# Reviewing a minibinder against an Echinicola acetyltransferase

The target is an acetyltransferase from Echinicola, annotated as an N-acetylglutamate synthase, and the chain shown may be one domain of the protein.

Target sequence: MNAYDIIIRQAELNDMIKVQQLYVETIQNSCKNDYSEEQIAAWISSVINEARWQQALKEEFFLVAEYDEKIVGFGALKDDNYIDFMYIQHEYQRLGLAERLLKALEHQAKKNHSAEIIADASKTAVPFFEKMGFRMVQENTKVVNGLELVNYRVEKAFLE

The site is mostly helical. Target residues I17, V24, I40, A41, I44, V47 and I48 offer nonpolar surface, interspersed with glutamines Q20, Q21 and Q28 and glutamates E25, E37, E38 and E50. Loop residue N145 lies at one edge.

The binder has 64 residues in three helices, with the first two making most of the contacts.

Starting design: MSFFDREFRRRFFEILRRLRESGRTELMELFLRLMQSASRSARNDEEKRRLFEEIFDFMEEKLQ

Predicted starting complex, target first:
Amino acid sequence: MNAYDIIIRQAELNDMIKVQQLYVETIQNSCKNDYSEEQIAAWISSVINEARWQQALKEEFFLVAEYDEKIVGFGALKDDNYIDFMYIQHEYQRLGLAERLLKALEHQAKKNHSAEIIADASKTAVPFFEKMGFRMVQENTKVVNGLELVNYRVEKAFLE
Amino acid sequence: MSFFDREFRRRFFEILRRLRESGRTELMELFLRLMQSASRSARNDEEKRRLFEEIFDFMEEKLQ
């Protein structure tokens, strides 16, 4: 597989179902070492909140990565400084795709004069963000569909 | 109603897992579309729960 063949484009509303499928598959495959099955089930149950997805697709800087007409990753920047989504199909994580998506979101944030970029990262995602120059600044407990999950505020300041 | 109770989450997770493992991508898409359509059309949480349970029954039969 050649990373050169992966196309990053802005998402459209009709991408929603495929993005939702990838959301579920990625969480089910990638997070078992860090979260219980019950916590994962609560997390993926959020996938059916159509209004949440429609709002994100309409209002955020929302990118999808395509290989061979298949969506293999997506990322979204809310308010020009908050990473709302960052999901990569497991098989594509070795190809630098997460870094490509993150750099595109960082570029958008810098282009719009944000001083920093932030995320609330899952336990699973923290190592990636730290590798990309983010610092963990706070542990949070969030309620997701009736269950408490721990995530972590990570931040990266842009130098001017 | 406890809409996202343990039994709901268990059935939802298991159906999604079986759909993913089966490779039946179009059936996964149908499932998600049915769930969202039921959520839009239900008048209250009790009706929404009943509609979801019907969709679960249908999917569990298709996956046998």

All structures and changes in binding described here are computed, not measured. Each mutant is compared with the incumbent, the best design so far, and its substitutions carry forward only if it beats that design.

## 1. R9→H, F13→W, R20→H

Against the incumbent, R9→H, F13→W and R20→H likely tie on binding. Binder R9 forms a salt bridge with target E38, whereas H9 rests on target N145. W13 keeps target I40 and A41, trading Q28 and I44 for E37. H20 retains the packing on target E25 and the hydrogen bond to N29, but not the one to Q28. These positions evidently allow some rearrangement, though the starting design stays the incumbent.

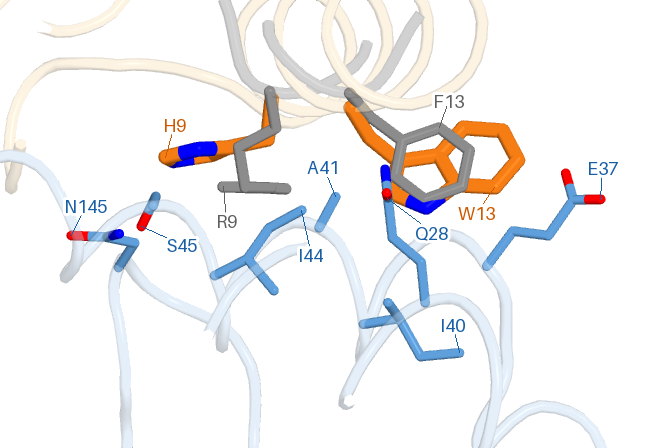
R9→H and F13→W near target I40, A41 and N145, with old side chains gray, new ones orange and target residues blue. Dashes in these pictures mark polar contacts in a single prediction; the text follows the consensus of the predictions, so the two can differ.

## 2. F4→Y, R9→E, R17→W

Following F4→Y, R9→E and R17→W, the binder is predicted to bind much more weakly, and it has no reliable placement. Binder F4 originally lies against target S45 and N145, while R17 only grazes target Q28. Glutamate at position 9 would face target E38, so repulsion in place of a salt bridge is a plausible cause.

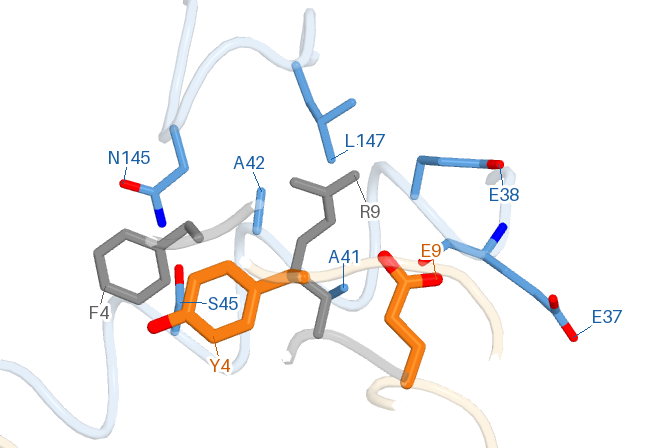
R9→E and F4→Y near target E38, S45 and N145.

## 3. L16→D, R20→Q, L32→Q

What L16→D, R20→Q and L32→Q produce in the model is far weaker binding, with an uncertain orientation. In the incumbent, L16 covers target V24 and I44, L32 lies against target Q20 and Q21, and R20 hydrogen-bonds to target Q28 and N29. Replacing both leucines with polar residues probably costs hydrophobic burial, and aspartate is especially expensive to strip of water.

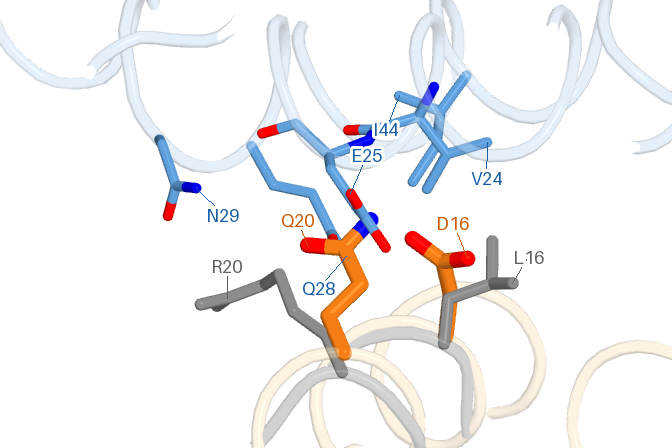
R20→Q and L16→D overlaid on the incumbent's pose, near target V24, Q28 and I44.

## 4. R17→F, Q36→E, R40→A

Summary for R17→F, Q36→E and R40→A: a large predicted setback, leaving no dependable model of the complex. Binder Q36 hydrogen-bonds to target Q20 and touches I48 and E50, while binder R40 pairs with that same E50. The mutant removes this positive partner and adds a negative neighbor, which may explain the loss. Position 17 has little contact to judge from.

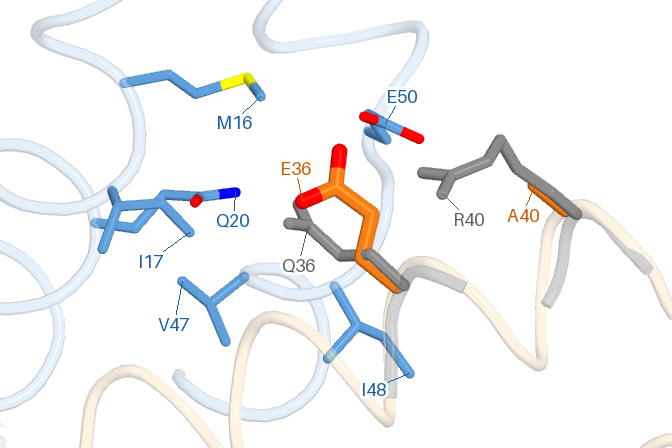
Q36→E and R40→A overlaid on the incumbent's pose, near target Q20, I48 and E50.

## 5. L16→V, R20→L, R33→M

Should the binder carry L16→V, R20→L and R33→M, its affinity is expected to fall. It docks differently: V16 and L20 make no lasting target contact, and M33 meets target Q21 and V24, whereas R33 lies on target I17. The shorter valine may fill the space over target V24 and I44 less well, but the shift obscures individual effects.

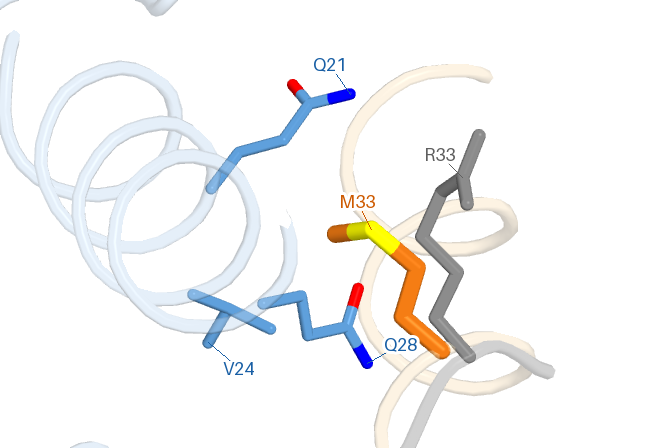
R33→M with the old binder overlaid on the new pose, near target Q21, V24 and Q28.

## 6. R6→E, R9→L, Q36→M

Against the incumbent, R6→E, R9→L and Q36→M likely lose heavily on binding, and no clear docking emerges. Both binder arginines form salt bridges with target E38. Removing both while adding an acid nearby plausibly destabilizes that end of the interface. Methionine gives up the glutamine's hydrogen bond to target Q20, but its own effect cannot be separated.

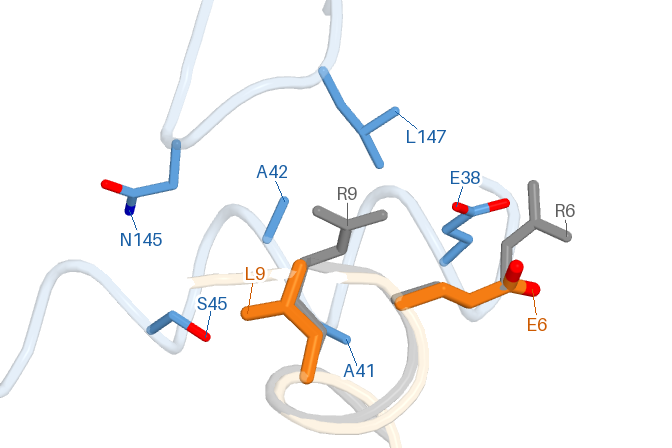
R9→L and R6→E overlaid on the incumbent's pose, near target E38, A41 and A42.

## 7. R6→N, R17→Y, M28→N

Following R6→N, R17→Y and M28→N, modelled binding is much weaker and the binder's position is unresolved. Asparagine is short and neutral, so it can neither reproduce binder R6's salt bridge with target E38 nor offer M28's long nonpolar surface to target Q21. Either loss could matter, as could the new ring at position 17.

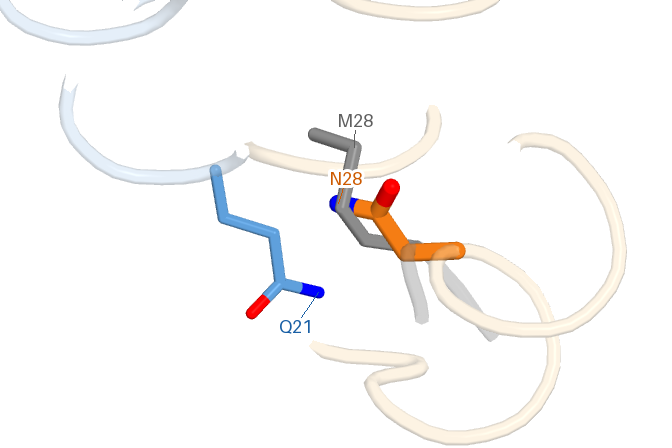
M28→N beside target Q21.

## 8. F13→Y, E29→D, M35→I

What F13→Y, E29→D and M35→I produce is weaker predicted binding, without a trustworthy pose. Binder F13 sits among target Q28, I40, A41 and I44, E29 touches target I17, and M35 touches target I48. Aspartate and isoleucine have shorter reach than the residues they replace, which might loosen the second helix. The tyrosine's role is unclear here.

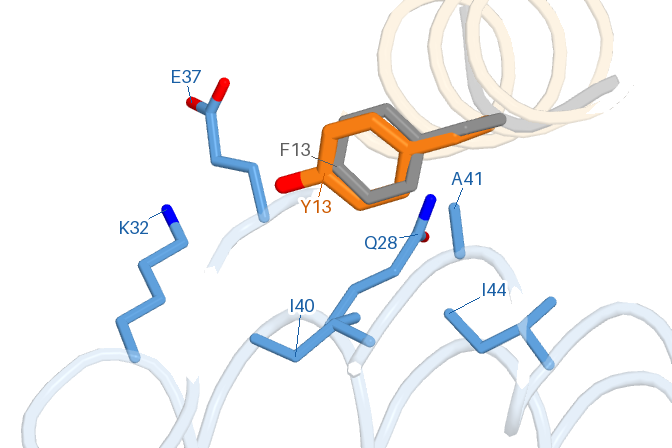
F13→Y among target Q28, I40, A41 and I44.

## 9. R33→K, Q36→R, R40→G

Summary for R33→K, Q36→R and R40→G: a major computed setback, with the docking in doubt. Glycine removes binder R40's salt bridge with target E50 and tends to weaken helices. Arginine at position 36 could in principle pair with E50, but does not rescue this combination. Lysine keeps position 33's charge while altering the side chain that meets target I17.

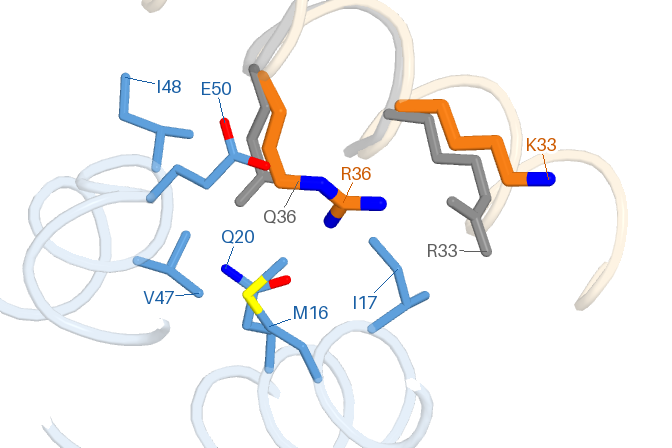
Q36→R and R33→K overlaid on the incumbent's pose, near target I17, Q20 and E50.

## 10. R9→G, L16→H, R20→T

Should the binder carry R9→G, L16→H and R20→T, its predicted affinity drops sharply, and it cannot be placed with confidence. Glycine has no side chain for target E38, A41 or A42, histidine brings polarity to target V24 and I44, and threonine is probably too short for target Q28 and N29. The first helix may lose both stability and fit.

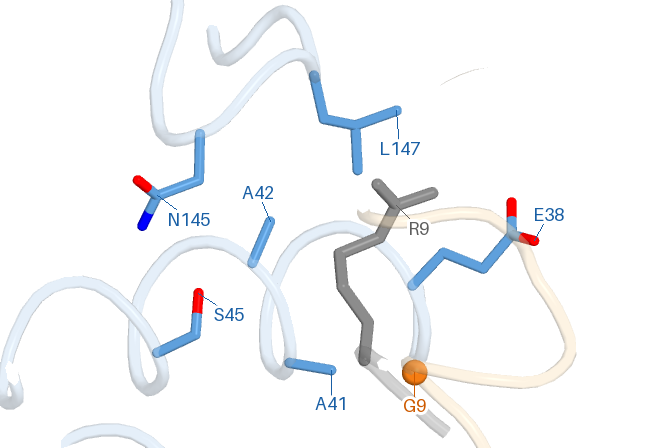
R9→G near target E38, A41 and A42.

## 11. R9→K, T25→L, R33→H

Against the incumbent, R9→K, T25→L and R33→H likely lose by a wide margin, with no settled arrangement on the target. Lysine preserves the charge facing target E38. Binder T25 hydrogen-bonds to target Q21 through backbone, which leucine could also do, and histidine shortens the side chain over target I17. These contacts do not readily explain so large a loss.

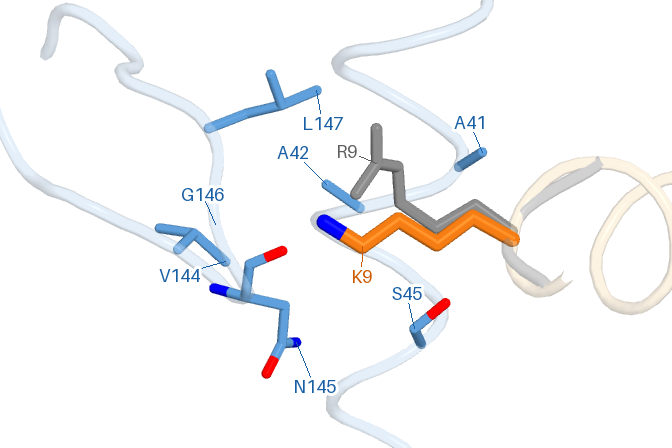
R9→K overlaid on the incumbent's pose, near target A41, A42 and N145.

## 12. R9→M, E29→L, R33→H

Following R9→M, E29→L and R33→H, the binder is expected to bind far more weakly, in an undetermined orientation. Methionine cannot form a salt bridge with target E38, although mutant 1 tolerates losing it. Binder E29 and R33 both touch target I17 and sit one helical turn apart, so changing both may disturb a charge pair that positions them.

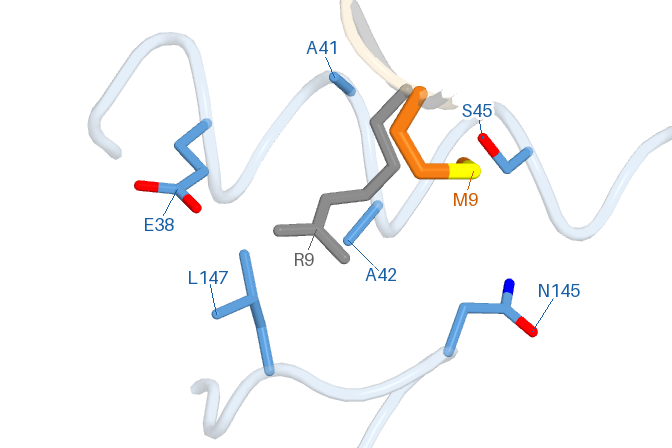
R9→M overlaid on the incumbent's pose, near target E38, A42 and L147.

## 13. L16→I, T25→Y, E29→Y

What L16→I, T25→Y and E29→Y produce is much weaker computed binding, and no convincing complex. Isoleucine stays hydrophobic but branches closer to the backbone than leucine, changing the shape offered to target V24 and I44. The tyrosines replace smaller residues beside target Q21 and I17 and may crowd that edge.

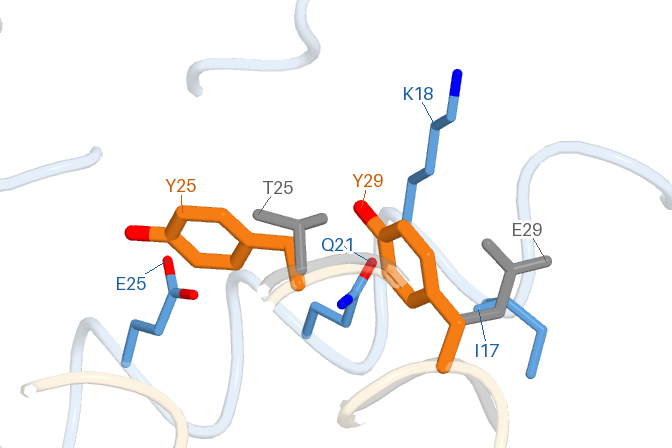
E29→Y and T25→Y overlaid on the incumbent's pose, near target I17, K18 and Q21.

## 14. R9→W, L16→F, E29→M

Summary for R9→W, L16→F and E29→M: a severe predicted setback, with an unreliable binding geometry. Large rings replace the arginine over target A41 and A42 and the leucine over target V24 and I44, while the residue touching target I17 loses its charge. Added hydrophobic bulk does not pay here, perhaps because the rings fit poorly.

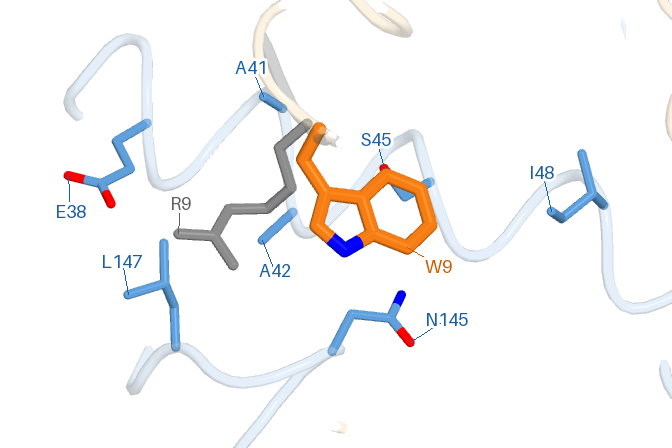
R9→W overlaid on the incumbent's pose, near target E38, A41 and A42.

## 15. R17→A, L32→Y, F52→A

Should the binder carry R17→A, L32→Y and F52→A, its modelled affinity falls, and it adopts another pose. Y32 hydrogen-bonds to target Q20 and touches M16 and E50, whereas L32 lies against target Q20 and Q21. Neither alanine holds a target contact, so binder F52's packing on target I48 is gone. The new contacts apparently do not compensate, and the starting design remains the incumbent.

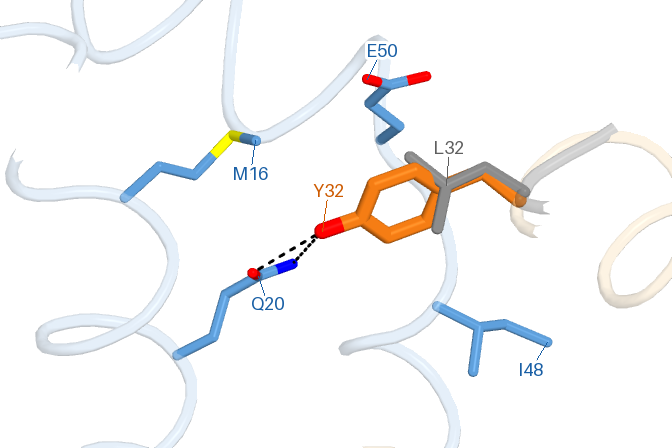
L32→Y with the old binder overlaid on the new pose, near target M16, Q20 and E50.

## 16. F4→M, R17→K, Q36→M

Against the incumbent, F4→M, R17→K and Q36→M likely win on binding by a wide margin. Binder M36 gives up the hydrogen bond to target Q20 but packs against Q20, I48 and E50. M4 keeps target N145 and loses S45, while K17, like the arginine, only brushes target Q28. Binder L32 moves from target Q21 to I17 and V47, and T25 loses its backbone hydrogen bond.

Better nonpolar packing around target V47 and I48 is a plausible explanation, but no substitution is isolated. Q36→M also appears in mutant 6, where both arginines facing target E38 are removed, so it is no guarantee of a gain. This mutant becomes the incumbent.

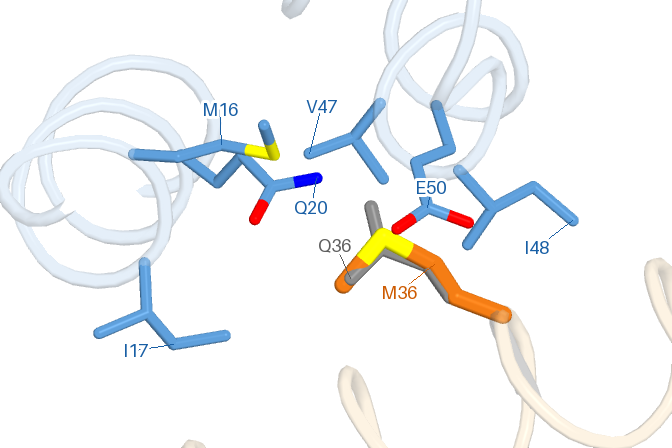
Q36→M near target Q20, V47, I48 and E50.

## 17. F13→Y, R20→L, M28→F

Following F13→Y, R20→L and M28→F, the binder is predicted to bind more strongly than the incumbent. Y13 keeps the ring's packing and adds a hydrogen bond to target Q28. L20 surrenders the arginine's hydrogen bonds to target Q28 and N29, but reaches V24 and removes a positive charge close to target K32. F28 keeps target Q21 and also reaches V24. Binder K17 gains a salt bridge with target E37, and T25 recovers its backbone hydrogen bond.

Fuller coverage of target V24 and less repulsion may both contribute. F13→Y and R20→L also occur in the losing mutants 8 and 5, so their value seems to depend on the surrounding sequence. All three substitutions are kept.

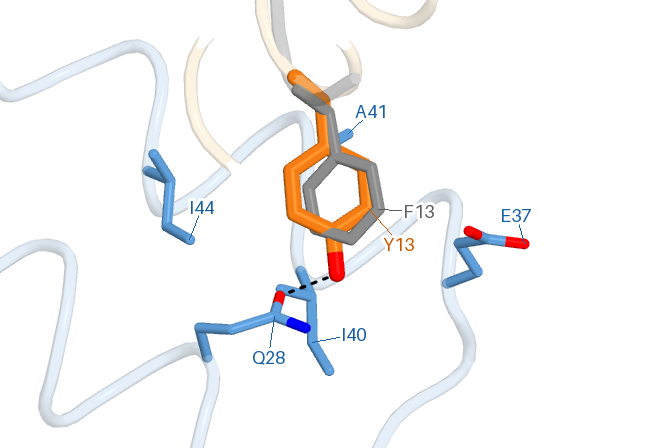
F13→Y near target Q28, E37, I40 and I44.

## What this target wants from a binder

The best design is mutant 17, which carries F4→M, F13→Y, R17→K, R20→L, M28→F and Q36→M. It is predicted to bind far better than the start, with a confidently modelled interface.

Final design: MSFMDREFRRRFYEILKRLLESGRTELFELFLRLMMSASRSARNDEEKRRLFEEIFDFMEEKLQ

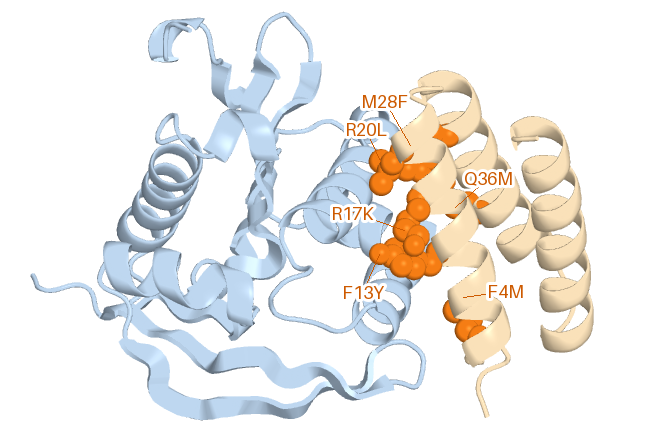
The final complex, with the target pale blue, the binder pale orange and side chains that differ from the start as orange spheres.

The predictions favor a nonpolar center. Binder L16, L20 and F28 cover target V24, binder L32 meets target V47, and binder F12, M35, M36 and F52 gather on target I48. Position 13 suits an aromatic ring over target I40 and A41, with tyrosine also bonding to Q28.

At the edges, they favor positive side chains facing the target's acids: binder R6 and R9 at E38, K17 at E37, and R40 at E50. Binder E29 and R33 are best left against target I17.

They disfavor acids at binder positions 6, 9 and 36, rings at 17, and replacing L16, T25 or L32, even with isoleucine in the case of L16. Every mutant changes several residues at once, so these are preferences inferred from combinations.